The target is a dipeptide epimerase from Bacillota, an enzyme that flips the stereochemistry of a residue within a dipeptide. The site is a patch of helices and loops where hydrophobic side chains and exposed backbone lie among charged residues.

Target sequence: MIKKVEVFAARLQLKEPFVISYVHLDDMPTILTRIETDKGVVGWGEAVPDQNVTGETWESTYHVIKHVLAPLLINEDPFAVERIHKKFNEKIDGVPSAKAALDIALYDLMGKITGQPVYQLIGGKAHKELQVPRVISIKSPEEMAKDASEFVASGFRNIKIKVGTNAELDIARIRAVREAIGDEVQLRVDANQGWNRMETLKVIRETIACHVDWYEQPVKAHDLRALKEIRALSPCSIMVDEGVHNIYDLVDVIEMRAADMLNIKLMKSGGIYPALALASLAEAAEMPCQVGSMVESAIATMAGAHLAISKSIIHTNEMVGPLMFVKDVANVTYDKDILQLSHKAGLGIEVDEQYVKEITCFSCEIK

Starting minibinder, 80 residues long: MNYYEKKALRQLLREYAEKPYDDASINDAVRRLARRTGIPDSPANRGRFEEFYRMFAYWNPEYRYDYRRRRYYRRYGHYY

Predicted complex (target, then binder):
Amino acid sequence: MIKKVEVFAARLQLKEPFVISYVHLDDMPTILTRIETDKGVVGWGEAVPDQNVTGETWESTYHVIKHVLAPLLINEDPFAVERIHKKFNEKIDGVPSAKAALDIALYDLMGKITGQPVYQLIGGKAHKELQVPRVISIKSPEEMAKDASEFVASGFRNIKIKVGTNAELDIARIRAVREAIGDEVQLRVDANQGWNRMETLKVIRETIACHVDWYEQPVKAHDLRALKEIRALSPCSIMVDEGVHNIYDLVDVIEMRAADMLNIKLMKSGGIYPALALASLAEAAEMPCQVGSMVESAIATMAGAHLAISKSIIHTNEMVGPLMFVKDVANVTYDKDILQLSHKAGLGIEVDEQYVKEITCFSCEIK
Amino acid sequence: MNYYEKKALRQLLREYAEKPYDDASINDAVRRLARRTGIPDSPANRGRFEEFYRMFAYWNPEYRYDYRRRRYYRRYGHYY
């Protein structure tokens, strides 16, 4: 039975700024959760809210967890994830990042109680390994090409670039990066809603010789009609991200045939448990998935990794947050571009609780 | 076209980059695309073959990247 919940509002320092079409970040605000049972077993979770995606802020997420969600867990069975999610959804609509922080901690708890890594609880390994990409912020074409070349030289076989500010400049960005990395490296492009329909089709036309593997969220999240038209016309796969948070959104996208691929994020789904439903529905629709992230610490990154390795329909991932921080709350090991997933129980990480204290701006305890 | 058909299309666009831009080459690519995606050449699939032709022809660019010279050139013209 769950005895207490601790919530930590913290900030992680980035090695360099993270820049996409709608935001510039110099650090990553995060909410960490620690759930303890009456037998002393501890599970860790994380929320990384994005106000431009789910409408959640760092401060609102902390208070929603503290006042609304965490009290519902006291004296609950950590294995009752279906009932717990129903309680959450009955009490407050939306707030998927806040719900994810507690869901992830429950899975870490369940793994530790059973002595199993989380992936064993959700299907076992469907893949031999996880190749991670490197993600390149919006910069000049020359700067982005230099960054991409350096990542490839260090052993990364998958490159994602952020675009979406100016279609003509974005064409130059895509061309410069492809030229710098050659034809054998996977290249994915993410506009983060930064284009309209006409701009998207122009960029795809002008970069067809660059052999981009997919274009992610080219248009506004709500503009499913434009996304459908782009998908139907494009020879390249179109991935939806901001346009799908939950299974209800995915039903709409499937019915409309609005995307070829889905980017699953735990911060959009409300955690691992709801993400399993998304993966099953996408598989039924023959829609390959990615497990992405909001640039997360080791905690949510490993939660995403356990999900990504466990489902055949999940073809790729963005489990890269630990590579982007000066220092993280736990160690995550990469062998060049392969994320190492241990056999240890739960998320398979040891959280540095002293460092959590050092980076915490404010915290609470719920009993 | 679904994800898997688009993947095969893009592979064929690369393979046919050195081929003439004419109906013979495009129809050859379309037949290969249909075989790779398990679509029989039958009257019932005529609409699928026509879709494949339109997609291949429309998206085959007017100029192409020449990876040996690391430059773009017009299909029948000068490097850029």

All structures and binding changes here come from computer predictions, not from lab measurements.

At the start, binder helix 1 lies against the target loop around P235, with binder K6 and R10 hydrogen bonding to the target's backbone. From helix 3, binder M55 and W59 rest against target L233 and P235. Each candidate is made from the running best, initially this design.

The first candidate swaps R to N at position 10, M to Y at 55 and R to E at 70. It ranks lower, with no reliable placement on the target. Binder R10 had hydrogen bonded to the backbone of target D213 and P235, which the shorter N may not reach, but any of the three swaps could be responsible.

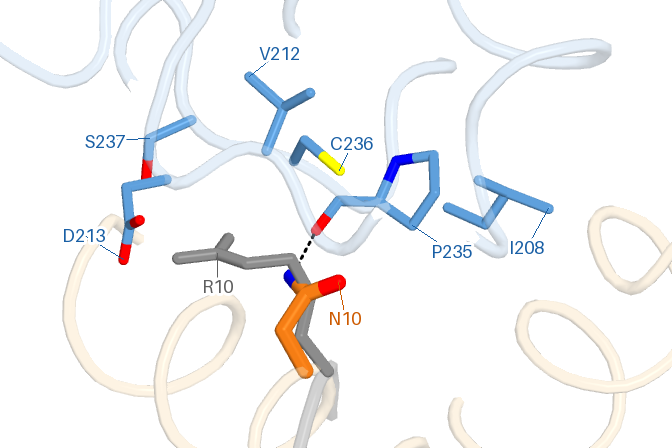
R to N at position 10, with the old side chain in gray, the new one in orange and target residues, including D213, P235 and C236, in blue. Only one of the repeated predictions is pictured each time, with dashes for its possible hydrogen bonds; some don't hold up in repeat predictions, and the text doesn't count them.

Swapping N to L at position 2 makes predicted binding far weaker. Binder N2, in the opening loop, only grazes target D260, yet the candidate cannot be placed with confidence. So slight a contact does not explain the drop.

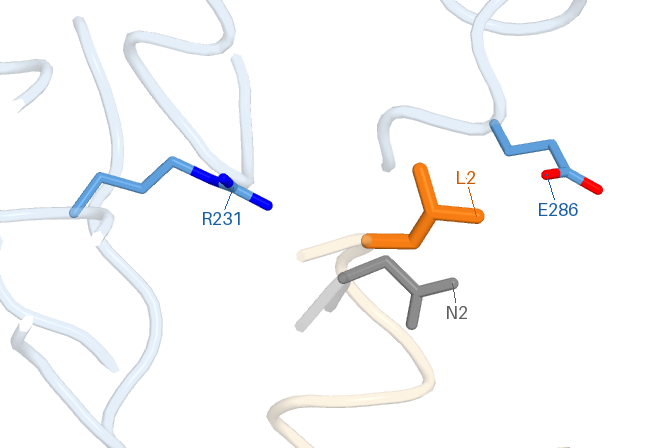
N to L at position 2, beside target R231 and E286.

Next comes E to Y at position 62, in helix 3, which is predicted to improve binding. Neither side chain holds a steady contact with the target, but the binder shifts. Its Y4 now meets target H315 and its K6 meets C236, while its R10 lets go of P235 and leans on D213. The benefit seems indirect. This candidate becomes the running best.

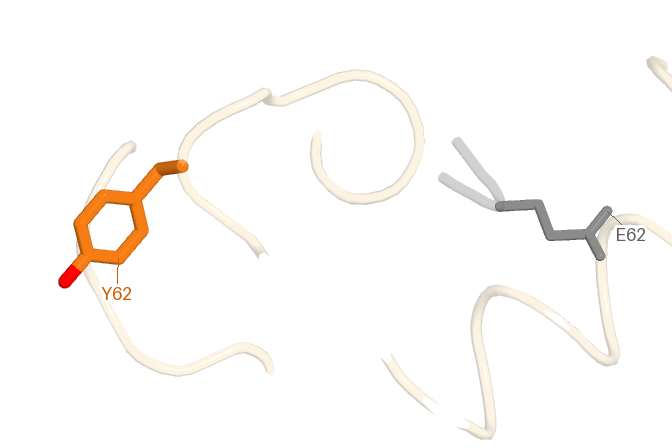
An overlay of E to Y at position 62, with no target residue close enough to show.

With M to F at position 55, the design is predicted to bind worse. In the running best, binder M55 lies against target R205 and I208, whereas F settles on L233, S234 and P235. The binder moves again, and its W59 gains contacts while its Y4, R10 and F52 lose some. Those losses may outweigh the gains, and the swap is dropped.

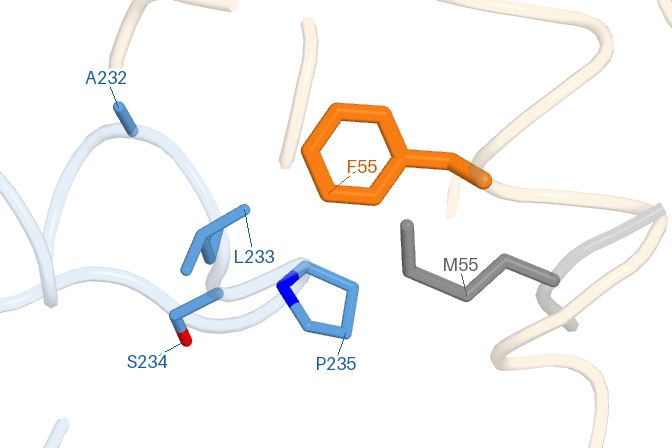
An overlay of M to F at position 55, near target L233, S234 and P235.

Changing W to Y at position 59 leaves predicted binding essentially unchanged. Both rings touch target R205, E206 and I208, so the smaller aromatic appears able to do the same job in this pose. The running best keeps W.

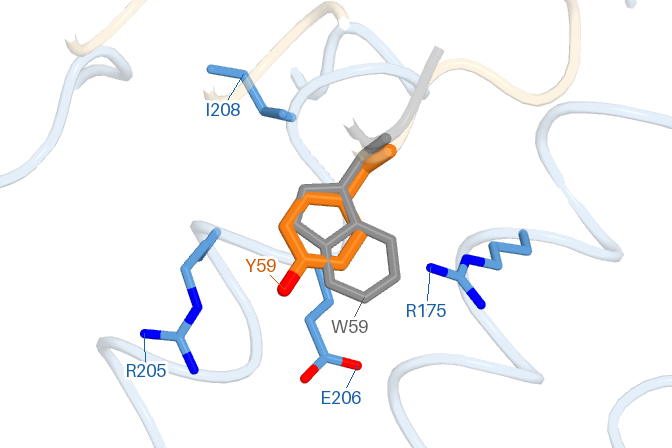
W to Y at position 59, with target R205, E206 and I208.

A swap of K to I at position 6 ranks far lower. Binder K6 had formed a salt bridge with target D260 and hydrogen bonds to the backbone of R231 and S234, with its carbon chain along P235 and C236. The branched, uncharged replacement can make none of those polar bonds, which probably explains why no dependable pose emerges.

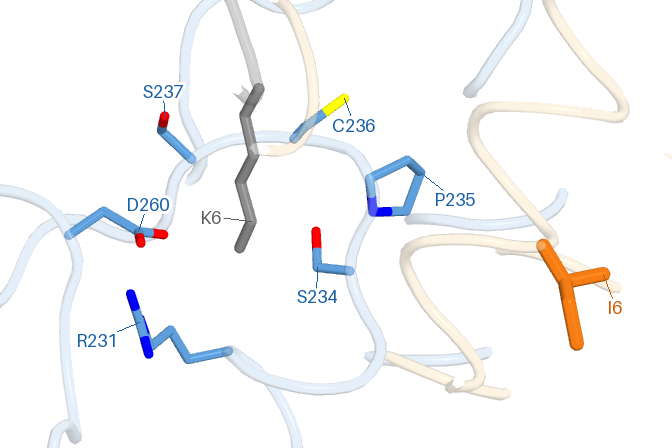
An overlay of K to I at position 6, among target R231, S234, P235 and D260.

The next candidate combines M to Q at position 1, L to I at 9 and R to Y at 14. Predicted binding is greatly reduced, and the binder's position becomes uncertain. Previously, binder M1 bonded through its backbone to target R231, binder L9 touched P235, and binder R14 lay against H211 while hydrogen bonding to the backbone of D183. Losing the reach of R14 could matter, but the three effects cannot be separated.

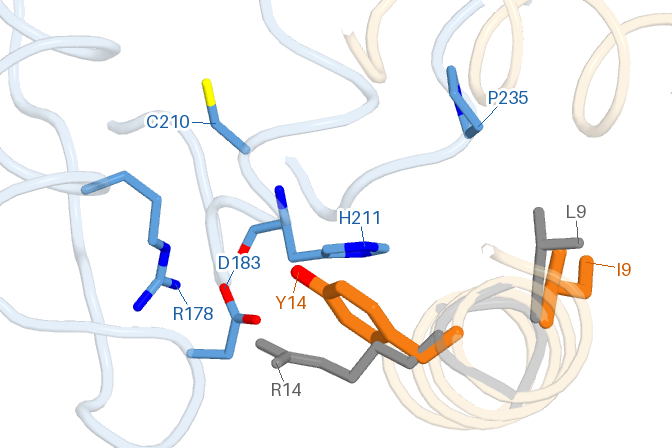
An overlay of R to Y at position 14 and L to I at 9, with target R178, D183, H211 and P235.

Another combination swaps D to E at position 23, M to F at 55 and P to R at 61. It is predicted to bind far better. Binder F55 covers target L233, S234 and P235, and a shift in pose returns binder Y3 to target S237 and binder R10 to target P235. Position 23, in helix 2, has no steady contact before or after. In helix 3, P61 had just brushed target A209, and R61 finds no lasting partner.

Since F55 alone ranked lower on the same background, one or both companion swaps appear to make the difference. Replacing proline, which lacks the backbone NH that a helix uses for hydrogen bonding, may let helix 3 settle better, though no candidate isolates that swap. All three are carried forward.

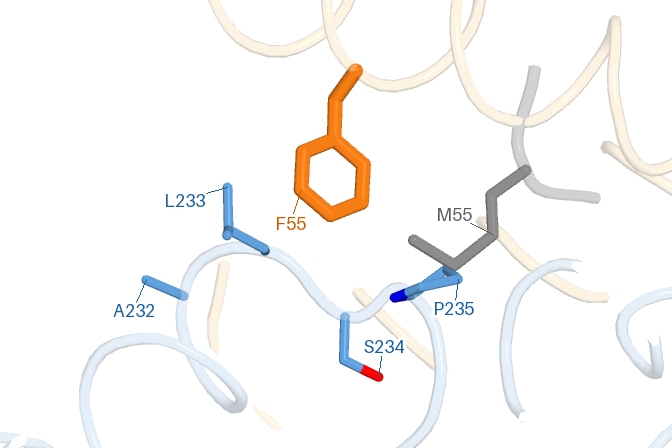
An overlay of M to F at position 55, alongside target A232, L233, S234 and P235.

Swapping Y to V at position 4, K to W at 6 and F to L at 55 is predicted to impair binding severely. Binder W6 lies against target L233, S234 and P235 but lacks lysine's salt bridge and hydrogen bonds. Binder L55 fails to keep the ring's contacts, V4 loses what was only a light touch, and M1 and Y3 also give up contacts. Both contacting helices seem to suffer, so no single swap takes the blame.

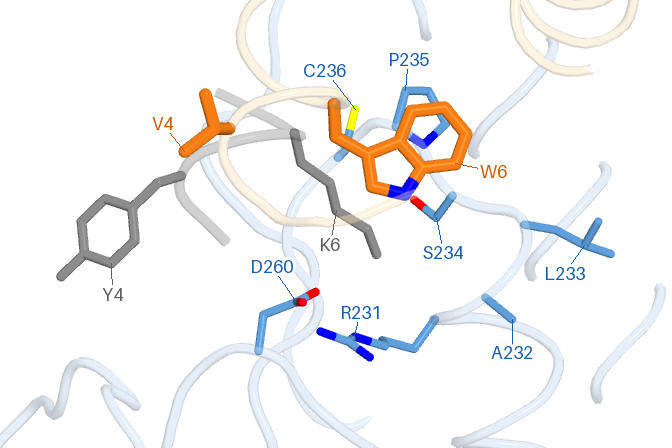
K to W at position 6 and Y to V at 4, with target R231, L233, P235 and D260.

The candidate with A to M at position 34 ranks far lower. Neither residue at this helix 2 position steadily touches the target, yet the pose changes. Binder Y3 leaves target S237, binder F55 leaves L233, and binder R10 loses its hydrogen bond to P235, while other contacts form. The larger side chain may disturb how the binder's own helices fit together.

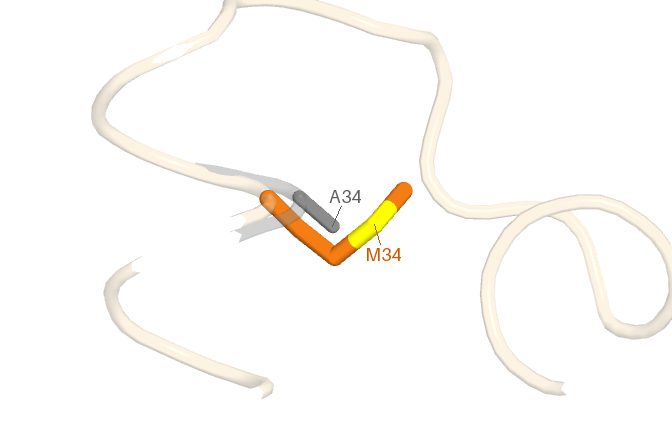
A to M at position 34, with no target residue near enough to draw.

With K to T at position 6, predicted binding is much weaker. Binder T6 touches only target C236, and binder R10 loses its hold on P235. Threonine is polar, but presumably too short to reach lysine's backbone partners, and it has no charge to pair with target D260.

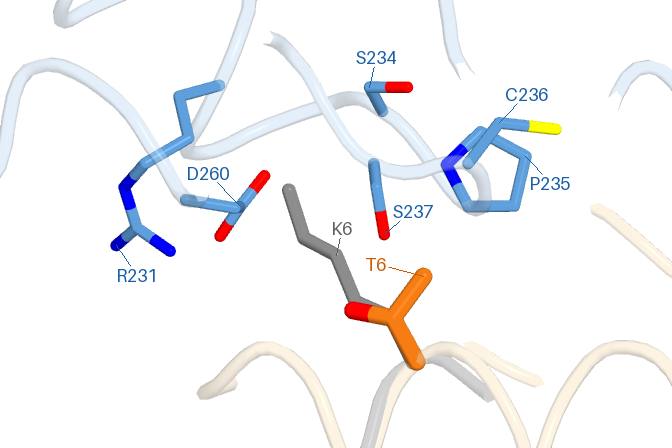
K to T at position 6, among target R231, S234, C236 and D260.

Replacing D with Y at position 66, in helix 3, improves predicted binding. Binder D66 had a salt bridge with target R175 and hydrogen bonds to the backbone of I208 and A209. The ring instead lies across target R205, E206 and I208, while binder R70 and Y79 lose touch with target C210 and R175, respectively. Broad packing may be worth more here than polar bonds that must compete with water. Y66 joins the running best.

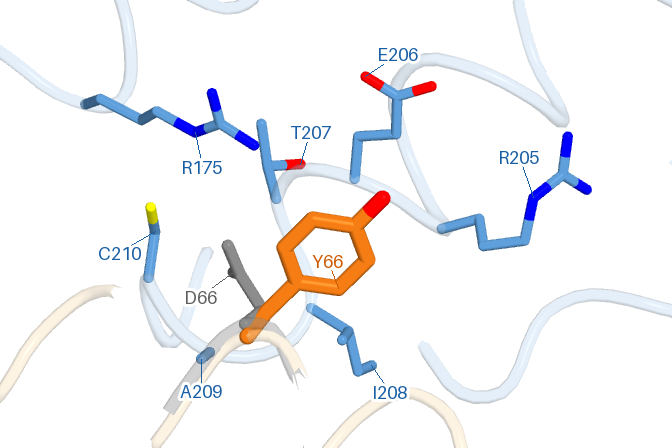
D to Y at position 66, with target R175, R205, E206, I208 and A209.

A swap of Y to W at position 62 ranks about the same. By now binder Y62 rests on target R205, and W does likewise. Binder Y79 regains target R175 as binder W59 loses I204, apparently an even trade. Y62 stays.

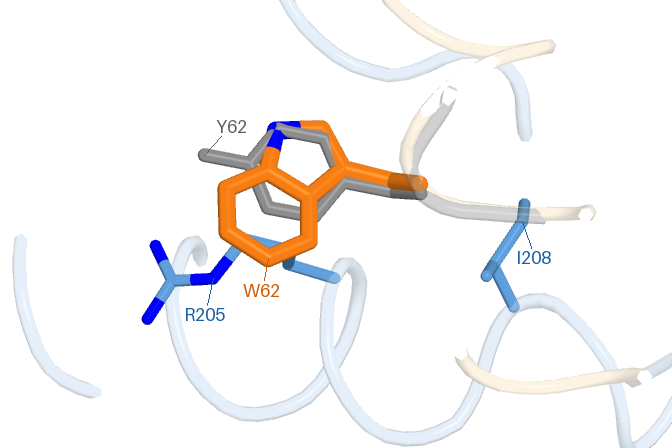
Y to W at position 62, beside target R205 and I208.

After R to L at position 69, in helix 3, predicted binding is roughly unchanged. Binder R69 sits near the similarly charged target R175, which L only skims. Any repulsion is probably too mild to matter much, and the swap is not kept.

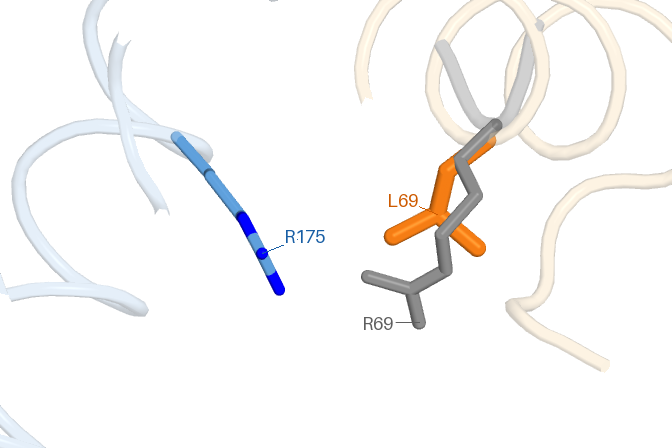
R to L at position 69, next to target R175.

The best design overall is the candidate that introduced Y66. It also carries E23, F55, R61 and Y62, and is predicted to bind far better than the start, with a confidently modelled interface.

Final sequence: MNYYEKKALRQLLREYAEKPYDEASINDAVRRLARRTGIPDSPANRGRFEEFYRFFAYWNRYYRYYYRRRRYYRRYGHYY

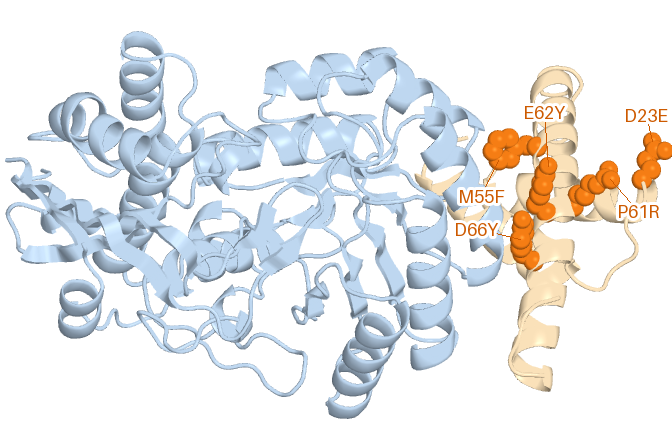
The whole final complex, with the target in pale blue, the binder in pale orange and side chains that differ from the start as orange spheres.

The predictions favor a binder that holds the target's P235 loop with two helices. On helix 1, the clearest preference is a long, positive side chain at position 6, where K reaches both target D260 and nearby backbone. Binder R10 adds another backbone hydrogen bond, while Y3, L9, L13 and R14 supply packing, although none of these is tested alone.

On helix 3, the predictions favor aromatic rings. Binder F55 covers target L233 to P235, but is favored only in the company of E23 and R61. Binder W59, Y62, Y63 and Y66 spread over the surface around target R205 and I208, with Y at 59 or W at 62 serving about equally well. Farther along, binder R70 and R74 form modelled salt bridges with target E179 and D183.

The swaps to avoid are short or hydrophobic replacements for K6, along with L at position 2 and M at 34. Those last two show that a residue with little or no target contact can still have a large effect on predicted binding.